Arginine makes an awkward surface to bind. Its tip is charged and well hydrated, while its stem is greasy, so a partner has to negotiate with both. The site here is a mostly helical, arginine-rich patch on a STAS domain-containing protein from Nocardiopsaceae, and the binder is a nanobody. Every structure and outcome below comes from computer models of the interface, with nothing measured.

The target sequence: MKQPTQIVAKVDYIGRGAVVTVPQSIEPWHTRCLREQLLWLLNERIEHLVIDFTPTLSCSSEMREVLERVHTRTQARGIGLSLVLSAESPAAKALEQTGLPRLLRTYADRAEAEGRLQESAAPPESAGSAVPTPRGGGPVARAS

The starting nanobody: EVQLVESGGGLVQAGGSLRLSCVASGITLGDNFLAWYRQPPGNERDWVATIFEDSTNYADSVKGRFTVSRDNAKNTLYLQMNSLEPEDTATYYCWDDEDDIWGQGTLVTVSS

Co-folded model of the target and the binder:
């Protein structure tokens, strides 16, 4: 397992997951370093990886290959993979042509992704991850 | 030179079985995370099964029908596929995670 040559993205651990924030601009050299950093992170015992493109204004064409490689490893290792990607962002245009946003859970903002990771850290069933919204139906909605 | 070579694909009737092999040369598969993927015609490559040391994991669509294993003495990864269905028709690839190396693929066609 090769450690990354340079750390280029901020990593925040939340629940049993990690959120990686891709910097504002990613040049091809930095894209290779990001690849190494992401793959190294996937050797840890995390259950979910979120890649956050919120600050990212541009990314190179090599980003598709990085995300494909990361996706392949996450599938094989049983790690969840999601993106934070606003539909209006410049990164979204670059990545839509890859098809990957259609294959992956994509969040419009980071707070949604973090909320999902916090839910996975709570104890199952009786945890604070209560039903997000009560159903407005009457008592007859208790079928199951 | 590093190579992964799949074999054992072919035409089989639904309900049948096939065993795929992936022989590595130039590297030792050993303790690496190893996986099988498949690419159905006109579709994306999908994960099928993973083996790492003694642990295995499977996609829901193949659980109970497929078994991944390896023989370190032969430097070979296997995929035993039972109860095959037409939806299993695909080109099957072995993959070595550590080295990021794919085989060339072997075609499996399941007829009804």
């Amino acid at each position: 397992m090769k450690q990354p040559t340079q750390i280029v993205a901020k990593v925040d651990y939340i629940g049993r997951g990690a959120v990686v924030t891709v910097p504002q601009s990613i040049e091809p050299w930095h894209t290779r370093c990001l690849r190494e950093q992401l793959l190294w992170l996937l050797n840890e015992r995390i259950e979910h990886l979120v890649i956050d493109f919120t600050p990212t204004l541009s990314c190179s064409s090599e980003m598709r290959e990085v995300l494909e490689r990361v996706h392949t490893r996450t599938q094989a290792r049983g790690i969840g993979l999601s993106l934070v990607l606003s539909a209006e962002s410049p990164a979204a245009k670059a990545l839509e042509q890859t098809g990957l946003p259609r294959l992956l859970r994509t969040y419009a903002d980071r707070a949604e992704a973090e909320g999902r990771l916090q839910e996975s850290a709570a104890p199952p069933e009786s945890a604070g991850s209560a039903v997000p919204t009560p159903r407005g139906g009457g008592p007859v909605a208790r079928a199951s | 030179e590093v190579q992964l070579v799949e074999s054992g694909g072919g035409l089989v009737q639904a309900g049948g079985s096939l065993r795929l092999s992936c022989v590595a040369s130039g590297i030792t598969l050993g303790d690496n995370f190893l996986a099988w993927y498949r690419q159905p015609p006109g579709n994306e490559r999908d994960w099928v099964a993973t083996i790492f040391e003694d642990s295995t994991n499977y996609a829901d669509s193949v659980k109970g029908r497929f078994t991944v294993s390896r023989d370190n003495a032969k430097n070979t990864l296997y995929l035993q596929m039972n109860s095959l269905e037409p939806e299993d028709t695909a080109t099957y690839y072995c993959w070595d995670d550590e080295d990021d190396i794919w085989g060339q693929g072997t075609l499996v066609t399941v007829s009804s």

Numbering runs sequentially along each chain, with no antibody scheme. At the start, the binder's Asp97 and Asp100, in the CDR3 loop, form salt bridges with target arginines. Its Tyr37, Trp47, Thr50, Trp95 and Trp102 cover the stretch from target Thr72 to Ala76. Each trial makes swaps in the running best, initially this design.

What happens with leucine in place of Phe33, in CDR1, and phenylalanine in place of Glu98, in CDR3?

Result: a better predicted binder, which becomes the running best. Leu33 rests against target Arg77 as the ring did, and Phe98 packs on target Met1, which glutamate only grazed. The pose shifts, bringing the binder's framework Glu44 against target Leu103. This trial alone cannot divide the credit.

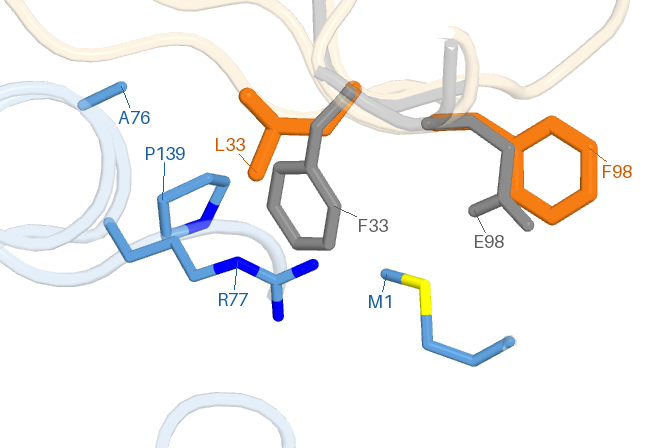
Leu33 and Phe98 with target Met1 and Arg77, showing old side chains in gray, new ones in orange and the target in blue. The close-ups each come from a single predicted structure, whose polar contacts are dashed; the text follows the consensus of the predictions, so the two can differ.

How about valine in place of Thr50 and isoleucine in place of Asn57, both in CDR2, with threonine in place of Asp100?

Result: the modelled interaction gets far weaker, and no reliable pose emerges. Valine lacks the hydroxyl that can hydrogen-bond to the backbone of target Ala76, and threonine cannot keep the salt bridge to target Arg69. Either loss could matter; Asn57 had no stable contact.

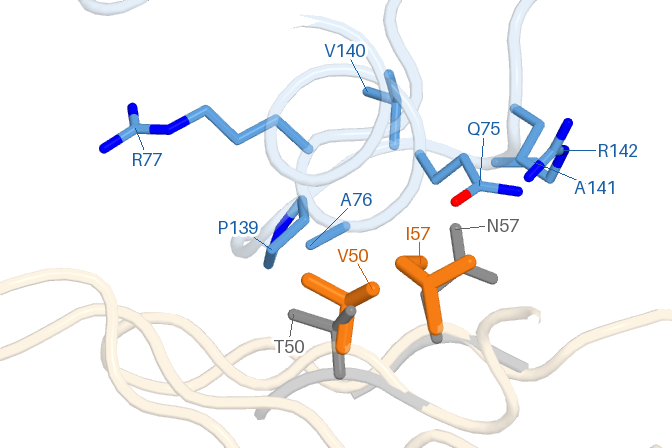
Val50 and Ile57 with target Gln75, Ala76 and Arg77.

What comes of leucine in place of Asn57, valine in place of Phe98 and lysine in place of Asp100?

Result: a much poorer predicted binder, with no settled pose. Lys100 would set a positive charge against target Arg69, a plausible cause, though the ring that lay on target Met1 is gone too.

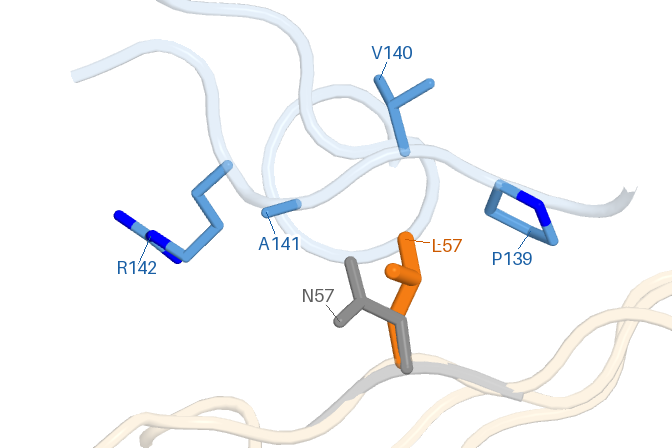
Leu57 with target Pro139 to Arg142.

What about alanine in place of Leu33, isoleucine in place of Ala35 and proline in place of Asn57?

Result: predicted binding drops sharply, and the binder cannot be placed with confidence. Alanine offers target Arg77 less surface, isoleucine adds bulk where CDR1 just brushed target Ala76, and proline may distort CDR2. Any of them could be responsible.

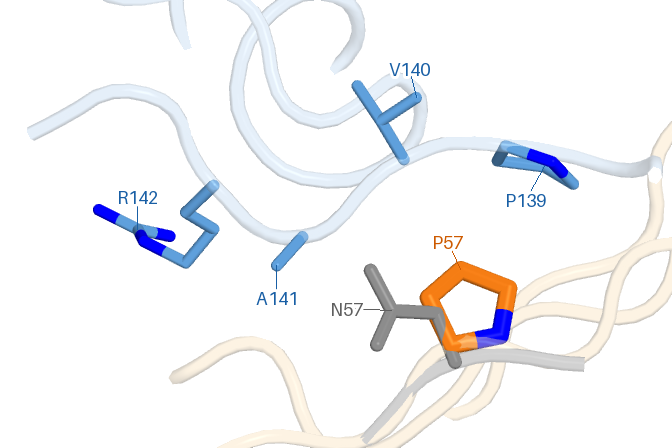
Pro57 with target Pro139 to Arg142.

And serine in place of Thr50, leucine in place of CDR2's Phe52 and glutamate in place of Asp97?

Result: the modelled interaction is about unchanged, and the running best stays. Serine keeps the hydrogen bond to target Ala76, while Leu52 gives up only a glancing contact. Glu97 keeps the salt bridge to target Arg77 but loses the polar bonds to Arg73. In the shifted pose, Leu33 gains packing on target Ala76 and Asp100 loses its packing on Arg69. Retaining the hydroxyl and the acid may be what keeps things level.

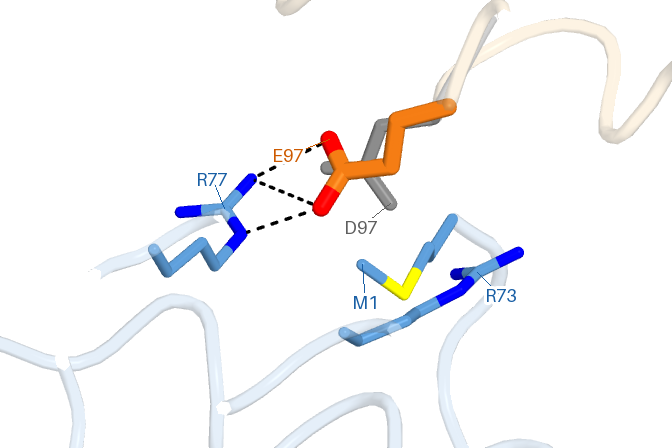
Glu97 with target Met1, Arg73 and Arg77.

What follows from alanine in place of Ser55, in CDR2, and alanine in place of Asp100?

Result: a far poorer predicted binder, lacking a dependable pose. Ser55 merely skimmed target Gly137, so the likelier cause is losing Asp100's salt bridge and packing with target Arg69.

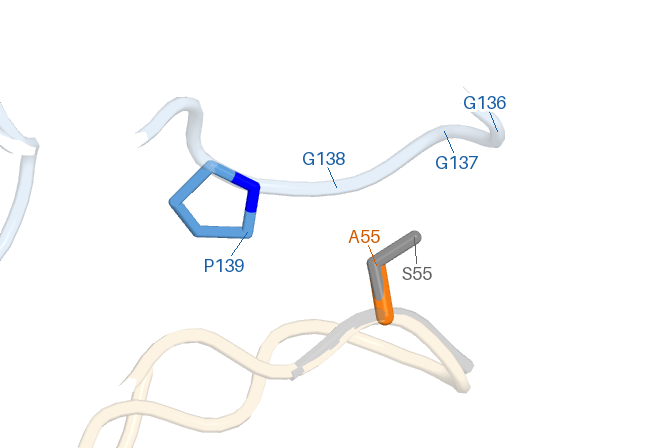
Ala55 with target Gly136 to Pro139.

What does phenylalanine in place of Leu33 do alone?

Result: the modelled interaction becomes much weaker, with no convincing pose. This isolates a preference for leucine in the present design, perhaps because it fits more flexibly against target Arg77. Yet Phe33 packed there at the start, alongside Glu98, so context matters and the contacts do not explain so large a fall.

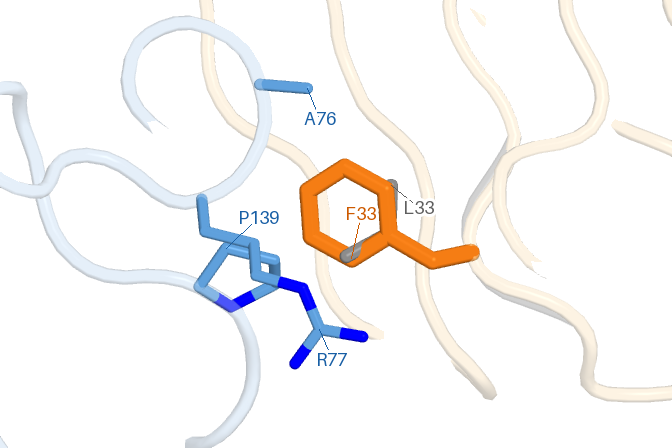
Phe33 with target Ala76, Arg77 and Pro139.

How does the design fare with tyrosine in place of Thr50, threonine in place of CDR3's Trp95 and glutamate in place of Asp97?

Result: it is a much poorer predicted binder and finds no clear pose. Glu97 was tolerated earlier, which points to the other swaps. Threonine cannot span target Thr72, Arg73 and Ala76 as tryptophan does, and tyrosine may be too large for position 50.

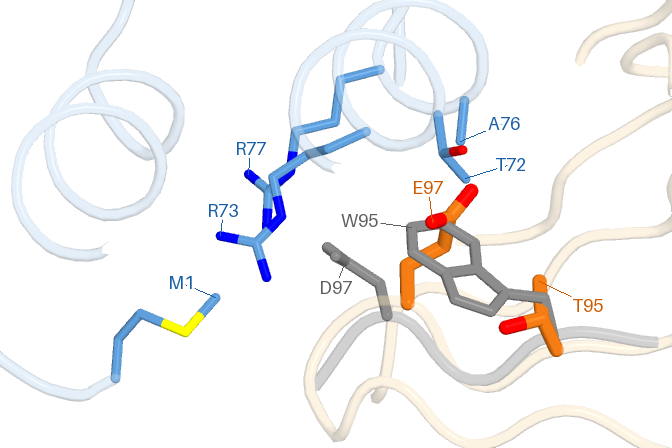
Thr95 and Glu97 with target Thr72, Arg73, Ala76 and Arg77.

What about valine in place of Leu34, in CDR1, tyrosine in place of Phe52 and arginine in place of Asn57?

Result: the modelled interaction gets stronger, and all three swaps carry forward. The pose shifts, and Arg57 hydrogen-bonds to the backbone of target Gln75 and Ala76, where asparagine held nothing. Carbonyls near a helix end often lack partners, and arginine has the reach to supply one. That makes it the likeliest contributor, though it is not isolated: Tyr52 now grazes target Arg77, and Val34, like leucine, makes no lasting target contact.

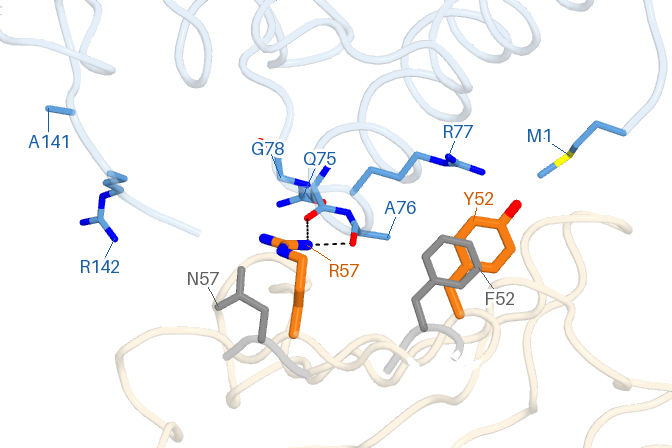
Arg57 and Tyr52 with target Gln75 to Gly78.

What happens with isoleucine in place of Leu33, isoleucine in place of Thr50 and tyrosine in place of Trp95?

Result: predicted binding falls steeply, leaving no trustworthy pose. Position 50 loses the hydroxyl facing target Ala76, position 95 has a smaller ring for the helix, and position 33 changes shape beside target Arg77. Their effects cannot be separated.

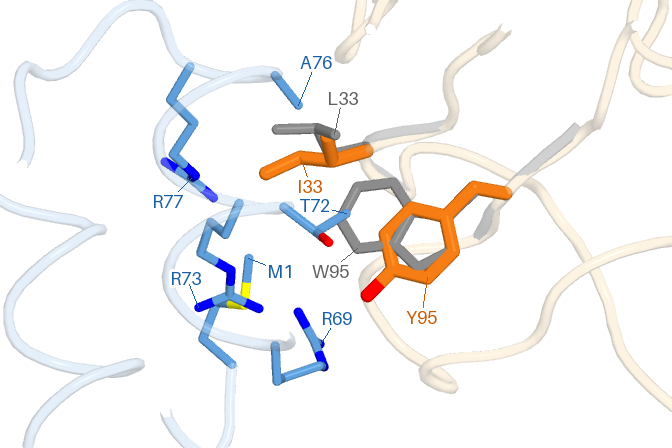
Tyr95 and Ile33 with target Thr72, Arg73, Ala76 and Arg77.

And threonine in place of Leu33, with tryptophan in place of Arg57?

Result: a far poorer predicted binder. In a shifted pose, Thr33 no longer holds target Arg77, and Trp57 trades the backbone hydrogen bonds for faint contact with target Pro134 and Gly136. Both losses probably count.

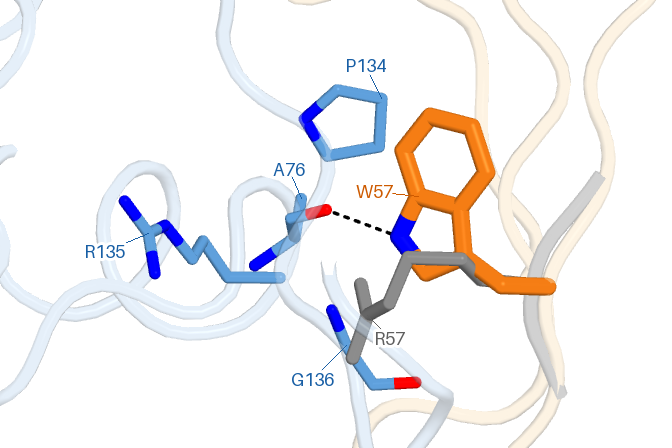
Trp57 with target Ala76 and Pro134 to Gly136.

What comes of phenylalanine in place of Tyr52 and tryptophan in place of Asp97?

Result: the modelled interaction gets much weaker, and no firm pose remains. Phe52 was present in earlier running bests, so suspicion falls on Trp97. A bulky neutral ring cannot replace salt bridges to target Arg69, Arg73 and Arg77.

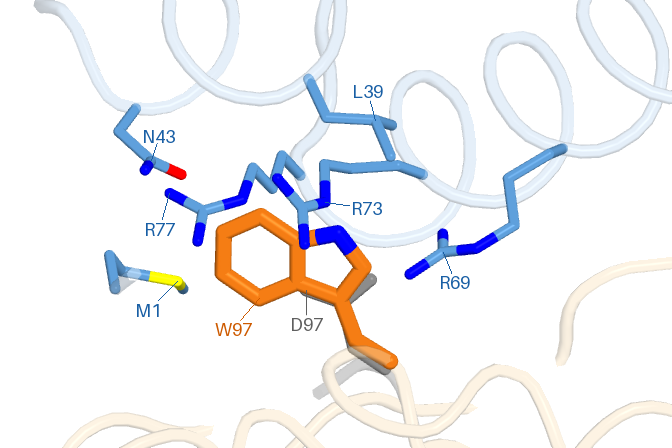
Trp97 with target Arg69, Arg73 and Arg77.

What does glutamate in place of Phe98 do alone?

Result: this is a better predicted binder and the new running best. Phe98 was by now only brushing target Met1, and the restored glutamate has no regular target partner, so contacts do not explain the gain. Extra negative charge near the arginines, or less exposed greasy surface, might.

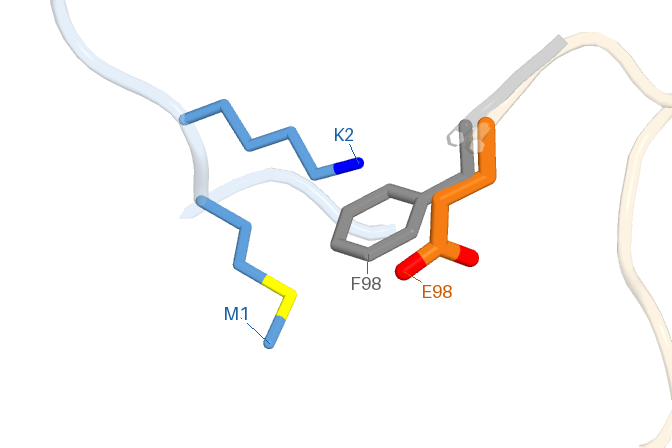
Glu98 with target Met1 and Lys2.

How about isoleucine in place of Leu33, histidine in place of Tyr52 and arginine in place of Asp97?

Result: a much poorer predicted binder, with its pose unresolved. Arg97 would put positive charge among three target arginines. Repulsion is the natural suspect, although the other swaps also alter the surroundings of target Arg77.

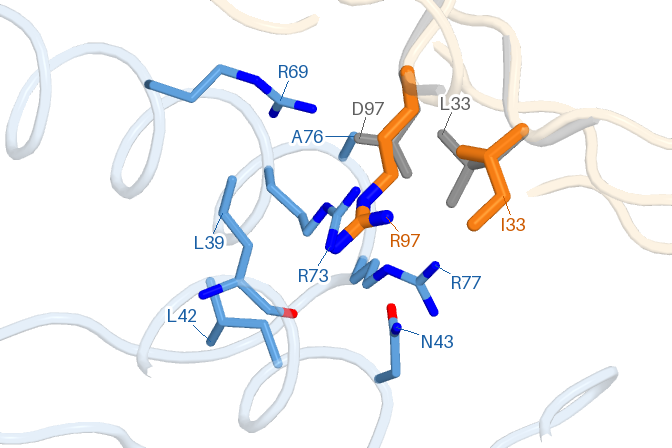
Arg97 and Ile33 with target Arg69, Arg73 and Arg77.

What about histidine in place of Asp97, with nothing else changed?

Result: the modelled interaction is far weaker, and no credible pose appears. This swap isolates position 97. Histidine can hydrogen-bond but is usually uncharged, which suggests that target Arg69, Arg73 and Arg77 need an acid here.

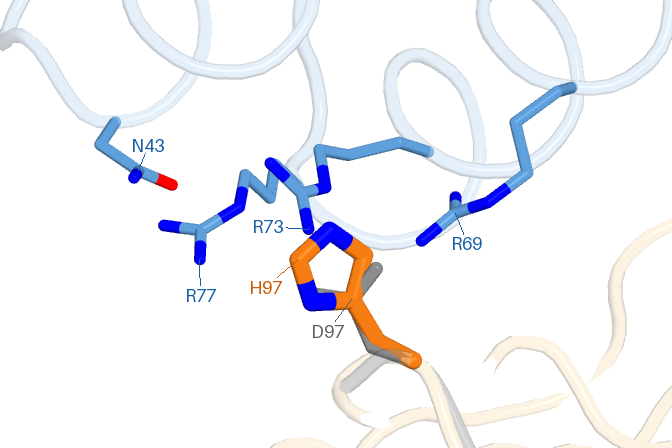
His97 with target Asn43, Arg69, Arg73 and Arg77.

What follows from valine in place of Leu33 and tyrosine in place of Arg57?

Result: the design becomes a far poorer predicted binder. The pose moves, Val33 loses touch with target Arg77, and Tyr57 only skims target Pro132. Again, a shorter side chain at 33 and a ring at 57 together forfeit both holds on the helix end.

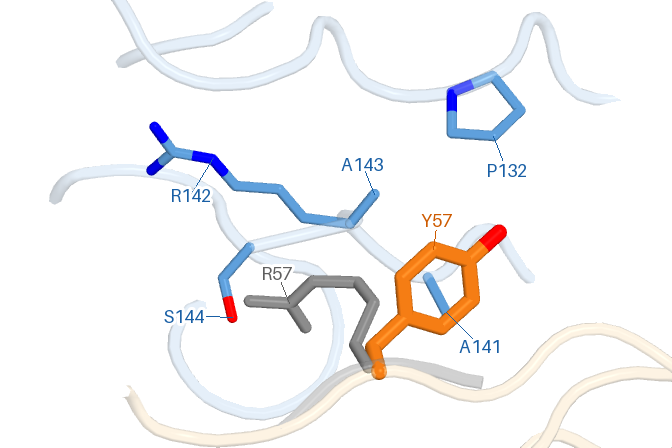
Tyr57 with target Pro132 and Ala141 to Ser144.

And threonine in place of Tyr52, with lysine in place of Arg57?

Result: predicted binding holds roughly level, so the running best is kept. Thr52 sheds a marginal contact, while Lys57 hydrogen-bonds to the backbone of target Arg77 instead of Gln75 and Ala76. Another long, positive donor seems able to do a similar job.

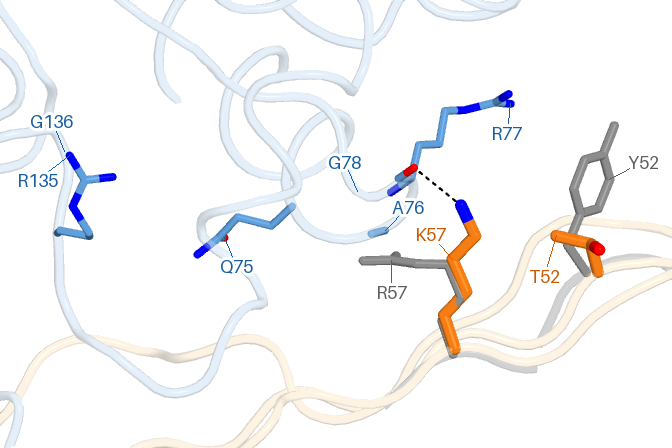
Lys57 and Thr52 with target Gln75 to Gly78.

What happens with lysine in place of Arg57 and phenylalanine in place of Asp100?

Result: the modelled interaction gets much weaker. Lys57 makes the same bond as in the previous trial, which implicates Phe100. The ring packs on target Arg69 and Thr72, but the salt bridge is gone, and the binder's Asp97 also loses Arg69, moving its backbone hydrogen bond to Arg73. Added packing apparently cannot repay the lost charge pairs.

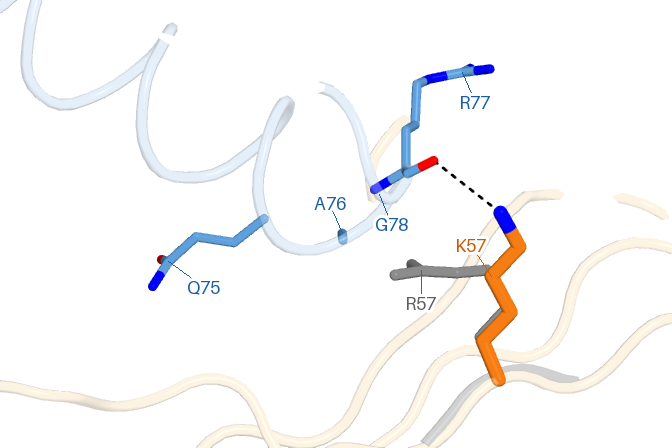
Lys57 with target Gln75 to Gly78.

The best design overall carries Leu33, Val34, Tyr52 and Arg57, with Glu98 back as it began. It is a far better predicted binder than the start, though its modelled interface is only moderately certain.

The final sequence: EVQLVESGGGLVQAGGSLRLSCVASGITLGDNLVAWYRQPPGNERDWVATIYEDSTRYADSVKGRFTVSRDNAKNTLYLQMNSLEPEDTATYYCWDDEDDIWGQGTLVTVSS

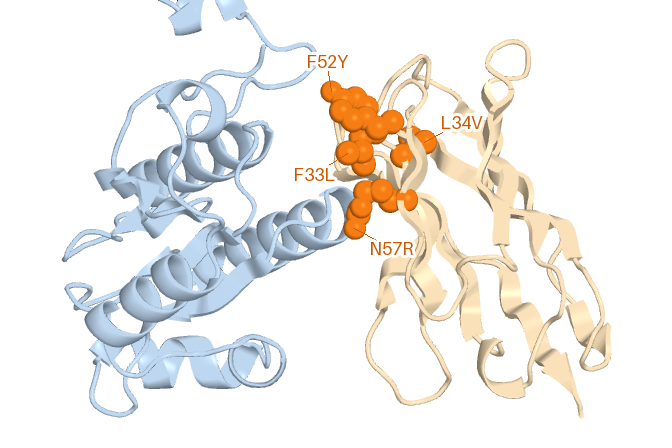
The whole final complex, with the target pale blue, the binder pale orange and side chains that differ from the start as orange spheres.

For this target, the predictions favor acids at binder positions 97 and 100, facing target Arg69, Arg73 and Arg77. They favor leucine at 33 against Arg77, a small hydroxyl side chain at 50, and arginine or perhaps lysine at 57 to bond with the helix-end backbone, although the evidence for 50 and 57 comes from combined swaps. Position 52 looks more forgiving, and glutamate is preferred to phenylalanine at 98.

The best model also keeps Trp95 across target Thr72, Arg73 and Ala76, supported by the binder's Tyr37, Trp47 and Trp102, while its Glu44 meets target Arg102 and Leu103. Those four framework positions were never varied. The predictions argue against neutral or positive residues at 97 and 100 and, less cleanly, against shrinking 33 or 95, dropping the hydroxyl or adding bulk at 50, and placing a ring at 57.